# Designing a minibinder against an NAD(P)H-dependent oxidoreductase

How can a small helical protein hold on to a surface that mixes oily and charged chemistry? This site on an NAD(P)H-dependent oxidoreductase from Xanthomonadales comprises a helix and nearby loops, where nonpolar groups lie close to polar ones. A binder has to cover the former while leaving the latter with water or a suitable partner.

Target sequence: MRPRLLIVHHSHGWRTRKMAEVMAAAAEATDAVDVVSLGASDANIEDVLAADGYLIGSPETFGSMSGLIKDFFERIYYPAQDRVTGRPYALFVCAGNDGSGAIASMQRVARGLGWKEVQAPVLAHSDEVELRLRDCEQLGAGMALGLSMGIF

Starting binder, 93 residues: SREERRLKKIAAKLRKFDLLQAGRLLSLLIEFIWKLDEAIEESGKEGLAEEYMEQLFDRFEEFLDEYEGKEISEEAIERFREKLEAIIEEIRR

The two are predicted to dock like this:
Amino acid sequence: MRPRLLIVHHSHGWRTRKMAEVMAAAAEATDAVDVVSLGASDANIEDVLAADGYLIGSPETFGSMSGLIKDFFERIYYPAQDRVTGRPYALFVCAGNDGSGAIASMQRVARGLGWKEVQAPVLAHSDEVELRLRDCEQLGAGMALGLSMGIF
Amino acid sequence: SREERRLKKIAAKLRKFDLLQAGRLLSLLIEFIWKLDEAIEESGKEGLAEEYMEQLFDRFEEFLDEYEGKEISEEAIERFREKLEAIIEEIRR
Repeated sequence: MRPRLLIVHHSHGWRTRKMAEVMAAAAEATDAVDVVSLGASDANIEDVLAADGYLIGSPETFGSMSGLIKDFFERIYYPAQDRVTGRPYALFVCAGNDGSGAIASMQRVARGLGWKEVQAPVLAHSDEVELRLRDCEQLGAGMALGLSMGIF
Repeated sequence: SREERRLKKIAAKLRKFDLLQAGRLLSLLIEFIWKLDEAIEESGKEGLAEEYMEQLFDRFEEFLDEYEGKEISEEAIERFREKLEAIIEEIRR
């Protein structure tokens, strides 16, 4: 009876995708959860309903989440409403600045879904993604272990 | 196993903290488990791994018991990190 972790990301290039890949690998290495990692365009309501926890990743675009992450939320929001309340999530963002707009915009949607933030966002500046990959590993493993041990 | 029992006990204590604090402390635990495993391997001290892991779990349980129901300042976290680092340093000697 293994929890399922859903990782949904969008990436303009390689950076946010690399963060998602590292998180997925770290979560898988715990051998404690089943990991589903998808691009935003490929993730749907069935994936969201089946998951016990979420990692959502976006570049910051025009001070907000990317359009494809916004599209993902728009497609799943009302079908998921009242069906995913209390499920744990955390965010990851790649930005050329502090990423606060992307983080805040995703947090607002997550609050509306009733999701619970269980770890601080991982923010990687565009020039420093490699320096943050250890943080990504810790986030992935932390979500996996937190789910499997009933902490979240 | 004994390690599994220690982790379940720590998990039970973490459930008494708000979720973001519990996540933060879990991340710290994972960080130091990884540092400990690395230090043991690099130092050739595999025969002592269980003893050092027990020390790590002891420090965590003590911290969680001390701060249950209390705010945790950044200074408290830094002092806690220093105690955990001392274990790693002893392994590397």

Every structure here is a computed model, and every verdict on binding is a prediction rather than a measurement.

At the start, binder helix 1 meets target M149, G150 and I151. Helix 2 runs from the target loop at K116 to Q119 across to the target helix around A141. Each step mutates the binder and is compared with the parent sequence, the best design up to that point.

## The two binder helices

What happens on changing E to N at position 31? The predicted effect is strongly negative. Binder E31 in helix 2 only grazes target Q138, yet the variant cannot be placed on the target with confidence. So faint a contact does not explain the result, though asparagine's poor fit in helices may contribute.

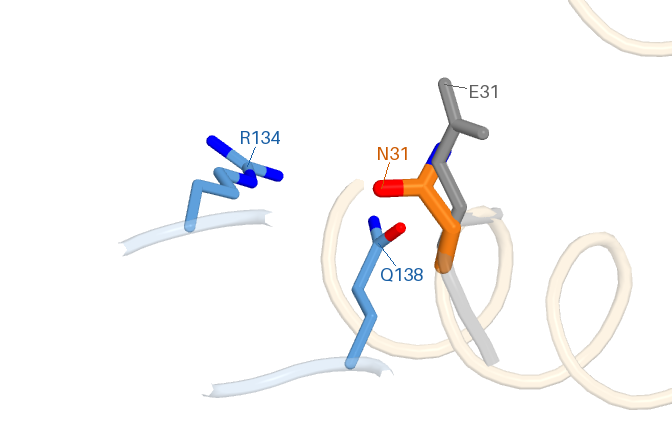
E to N at position 31, overlaid on the parent's pose near target R134 and Q138, with the old side chain gray, the new one orange and target residues blue. Throughout, dashed lines are the polar contacts of just the one model drawn; the text goes by what most predictions agree on, which may be fewer bonds.

How does L to Y at position 20 fare? The modelled interface deteriorates. Tyrosine lies against target V118 and Q119 as leucine does, but binder S27 loses its hydrogen bond to Q119. The polar hydroxyl may be awkward to accommodate against this loop.

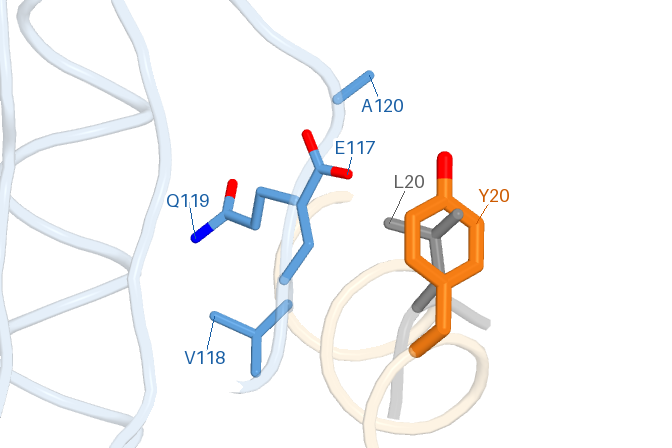
L to Y at position 20, with target E117, V118, Q119 and A120.

What about L to N at position 7, in helix 1? The predicted effect is neutral. Leucine hardly reaches target M149, and asparagine settles against it without benefit, suggesting that this position contributes little.

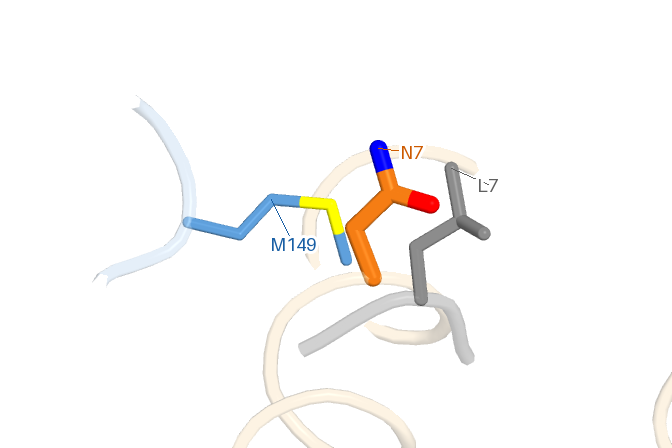
L to N at position 7, beside target M149.

What follows from S to G at position 27? The mutation is computed to be favorable and enters the parent sequence. Serine's hydrogen bond to target Q119 gives way to one between the binder backbone and target Q138. Glycine usually costs a helix some stability, but here the missing side chain may let helix 2 sit closer.

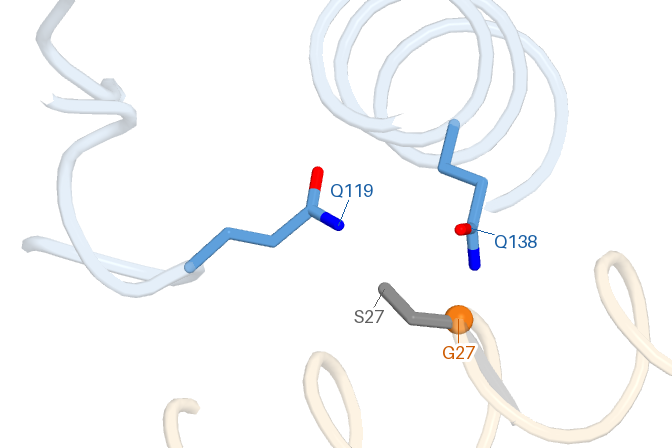
S to G at position 27, with target Q119 and Q138.

How does the start of helix 2 respond to L to P at position 19? The predicted effect is negative. Leucine touches target K116, V118 and F152, whereas proline keeps only K116. Its short ring probably cannot reach across this patch, and it also constrains the backbone.

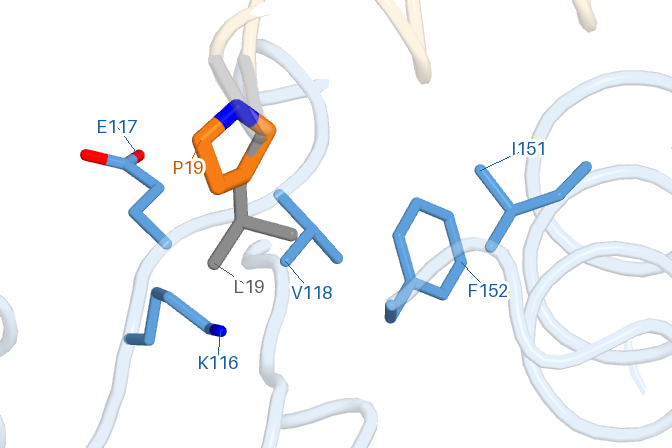
L to P at position 19, with target K116, E117, V118, I151 and F152.

## The target helix and its flanking loops

What comes of pairing R to E at position 24 with E to R at position 31? The modelled interface improves, and both mutations are kept. Binder R31 lies along target R134 and Q138, forms a salt bridge with D135 and hydrogen-bonds to Q138, where glutamate made only a glancing contact. Position 24 goes from brushing target V118 to having no lasting contact. Binder L20 gains target E117, while G27 loses its bond to Q138. A long, positive side chain near an aspartate is a plausible source of the gain, but neither mutation is tested alone.

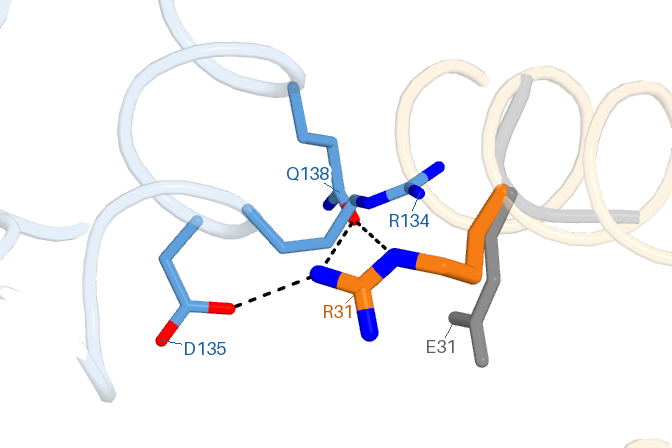
E to R at position 31, with target R134, D135 and Q138.

How does helix 1 take L to I at position 7 together with L to E at position 14? The pair is computed to be highly unfavorable. Isoleucine gains contact with target M149, but E14 nearly lets go of target I151, which leucine covered, and binder L20 loses target E117. A charge at a nonpolar contact is the likelier culprit, although the two effects are not separated.

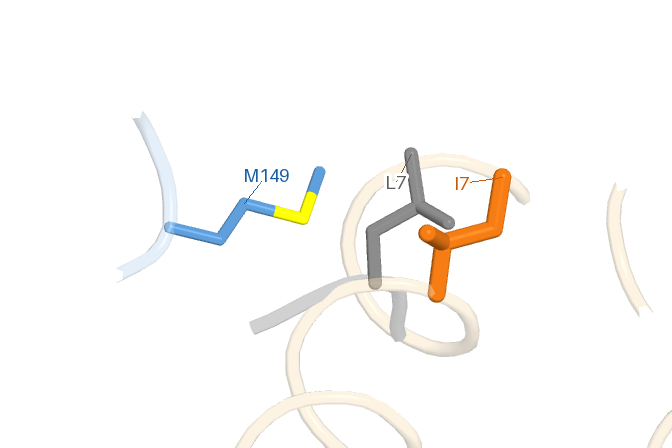
L to I at position 7, beside target M149.

What if L to V at position 20 accompanies I to F at position 30? The modelled interface deteriorates sharply. The shorter valine keeps target V118 and Q119 but misses E117, and phenylalanine keeps target L145 but leaves A141. Binder L26 also loses target G142, and W34 loses E137 and Q138. The bulky ring may push helix 2 off the target helix, though either mutation could be responsible.

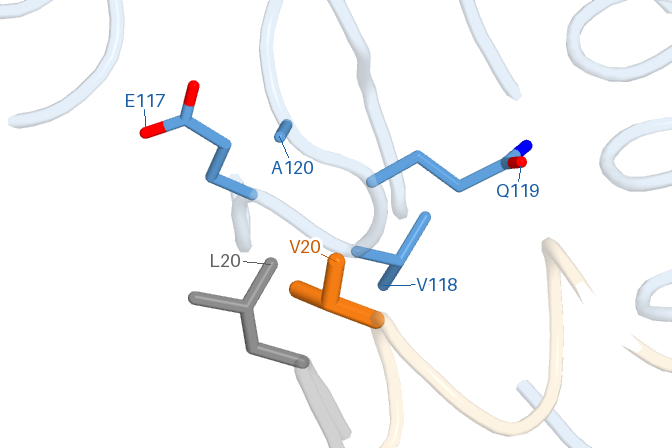
L to V at position 20, with target E117, V118, Q119 and A120.

What does W to Q at position 34 do? Its predicted effect is large and negative. Tryptophan spreads over target R134, E137, Q138 and A141, while glutamine merely skims R134. The broad indole ring presumably covers the carbon-rich stems of the polar side chains in a way that a flexible amide cannot.

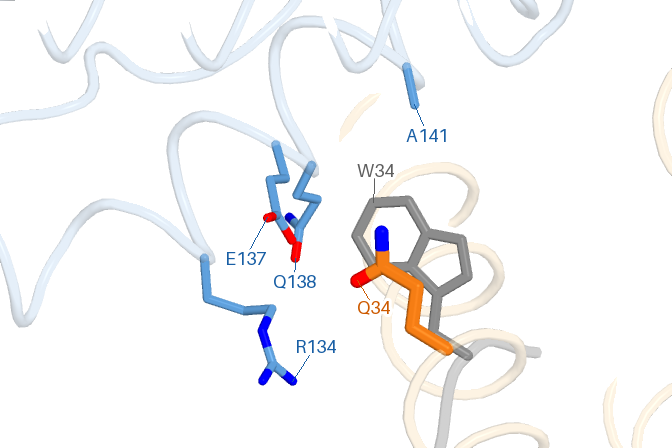
W to Q at position 34, with target R134, E137, Q138 and A141.

And E to V at position 38, one helical turn further on? This is computed to be unfavorable. Glutamate forms a salt bridge with target R134, whereas valine has no persistent partner. Losing the charge pair is the simplest explanation.

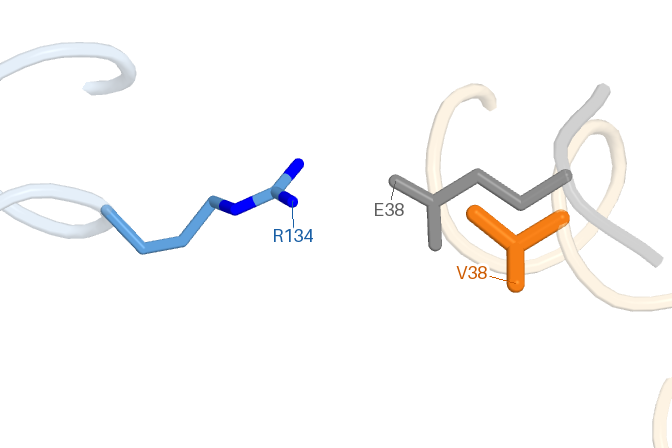
E to V at position 38, near target R134.

What is the result of G to Y at position 23? The predicted effect is severely negative. Binder G23 lightly touches target V118, Q119 and F152, and with tyrosine no reliable bound arrangement emerges. A large ring probably has no room where helix 2 passes so near the target.

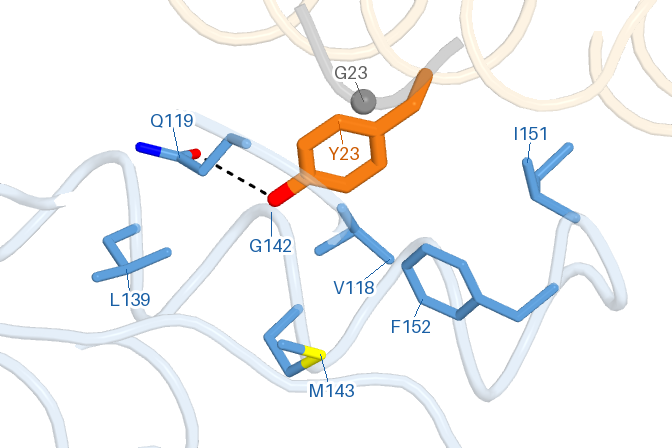
G to Y at position 23, with target V118, Q119, L139, G142, M143, I151 and F152.

How do R to E at position 31 and W to F at position 34 behave together? The modelled interface deteriorates. Glutamate gives up the salt bridge to target D135 and the hydrogen bond to Q138. Phenylalanine retains target R134, E137 and Q138 but not A141.

Elsewhere, binder G23 gains a backbone hydrogen bond to target Q119, L26 reaches F152 and I30 reaches Q138, while L20 leaves its loop. These shifts suggest that the helix repositions, and the loss cannot be assigned to one mutation.

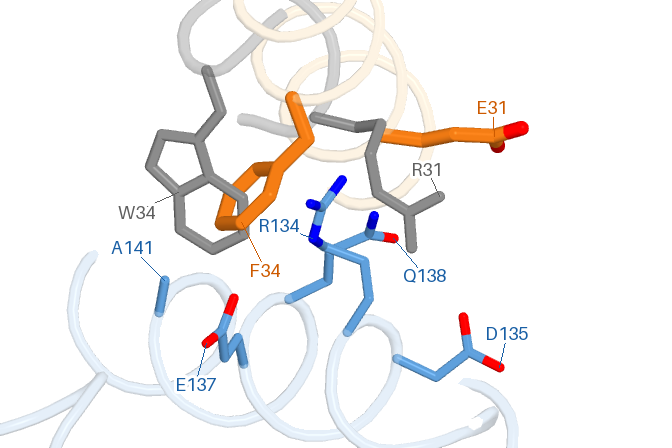
W to F at position 34 and R to E at position 31, with target R134, D135, E137, Q138 and A141.

What about W to H at position 34 on its own? It is computed to be very unfavorable. Histidine sustains none of tryptophan's contacts with the target helix. Although aromatic, it is apparently too small or too polar for this surface.

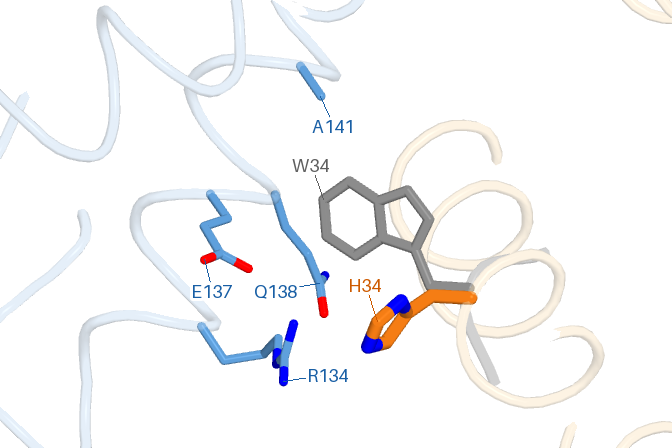
W to H at position 34, with target R134, E137, Q138 and A141.

## Around the target loop from K116 to A120

What does L to F at position 20 bring? The predicted effect is positive, and the mutation joins the parent sequence. Phenylalanine keeps leucine's contacts with target E117, V118 and Q119 and extends to A120. Binder E24 now rests on Q119 and hydrogen-bonds to the backbone of A120, and I30 gains target Q138, though L19 loses V118. A flat, nonpolar ring seems to suit the loop. Tyrosine's earlier result may reflect its hydroxyl, but that step used a different parent.

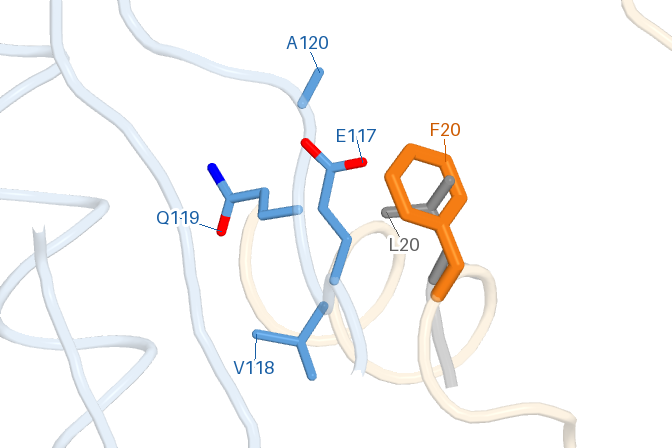
L to F at position 20, with target E117, V118, Q119 and A120.

How is G to S at position 23 received? The modelled interface deteriorates greatly. Serine touches target V118 and F152 more fully than glycine and hydrogen-bonds to the V118 backbone. However, binder F20 loses target E117, and E24 loses both Q119 and A120. Even a small side chain here appears to displace its neighbors.

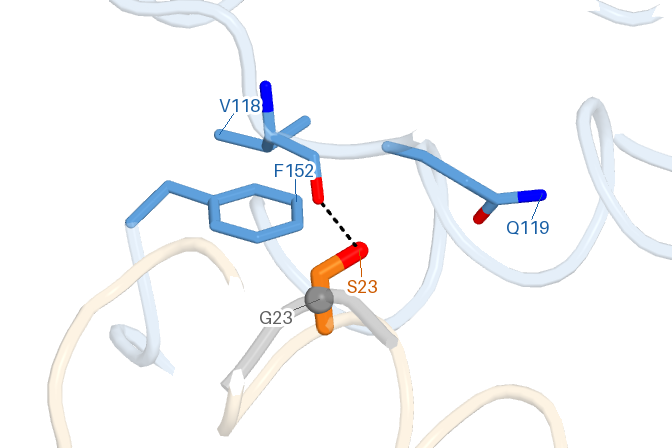
G to S at position 23, with target V118, Q119 and F152.

What happens with G to N at position 27? The predicted effect is negative. Glycine only brushes target Q119 and Q138, while asparagine bonds to Q138 through its backbone. Binder R15 gains target I151, but I30 loses Q138. As with serine, a side chain here may hinder close approach.

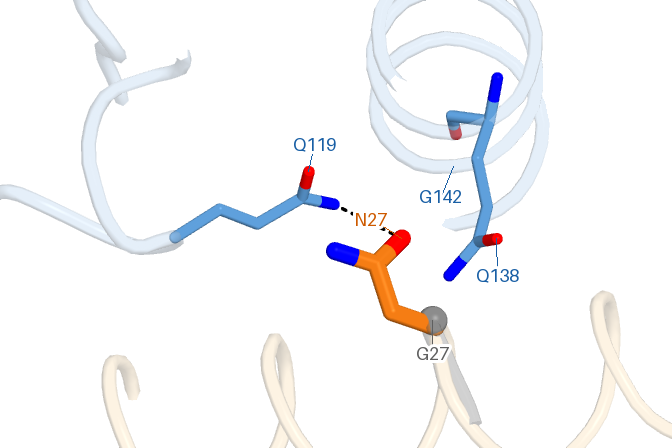
G to N at position 27, with target Q119, Q138 and G142.

Where does L to K at position 19 lead? The modelled interface is essentially unchanged, and the parent sequence keeps leucine. Both residues lie against target K116 and F152. Lysine's long carbon chain can probably stand in for leucine while its charge stays in water.

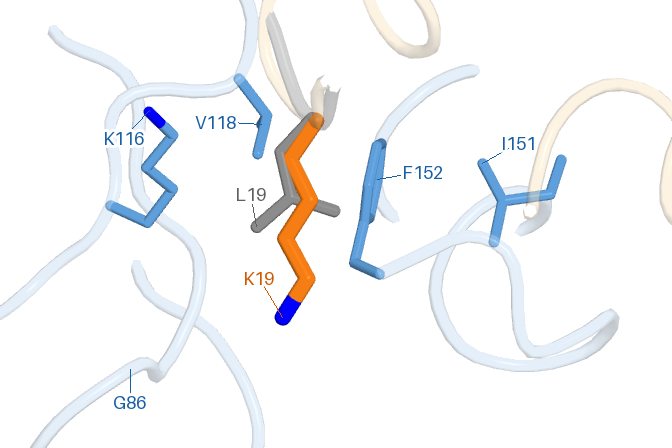
L to K at position 19, with target G86, K116, V118, I151 and F152.

## The whole interface

The best design carries L to F at position 20, R to E at position 24, S to G at position 27 and E to R at position 31. Its interface is modelled with confidence and predicted to be far better than the starting one.

Final binder: SREERRLKKIAAKLRKFDLFQAGELLGLLIRFIWKLDEAIEESGKEGLAEEYMEQLFDRFEEFLDEYEGKEISEEAIERFREKLEAIIEEIRR

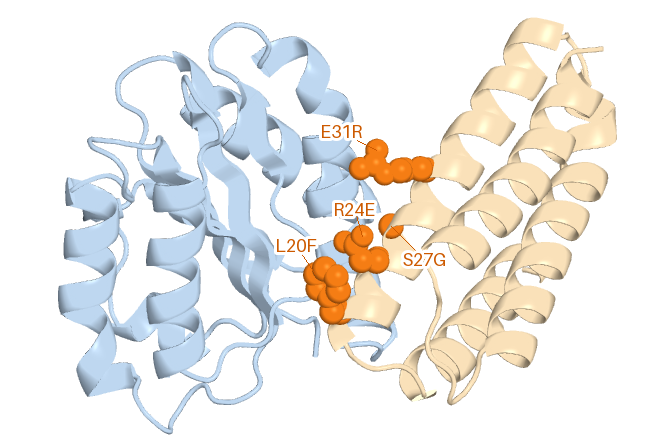
The final complex, with the target pale blue, the binder pale orange and side chains that differ from the start as orange spheres.

What does this target want from a binder? The predictions favor a helix with glycine at positions 23 and 27, flanked by large rings: F20 on the target loop and W34 on the target helix. Binder L14, L26 and I30 supply aliphatic contacts, although the steps probing 14 and 30 involve paired mutations and 26 is untested. Position 19 accepts leucine or lysine.

Among polar residues, the models favor R31 beside target D135 and Q138, introduced together with E24, which comes to bond with the target's A120 backbone. They also favor keeping E38, although its salt bridge to target R134 is not among the final model's main contacts.

The predictions argue against side chains at binder positions 23 and 27, smaller polar replacements for W34, proline at 19, tyrosine at 20 and asparagine at 31. They also suggest that a new hydrogen bond is worth little if it disturbs the surrounding fit.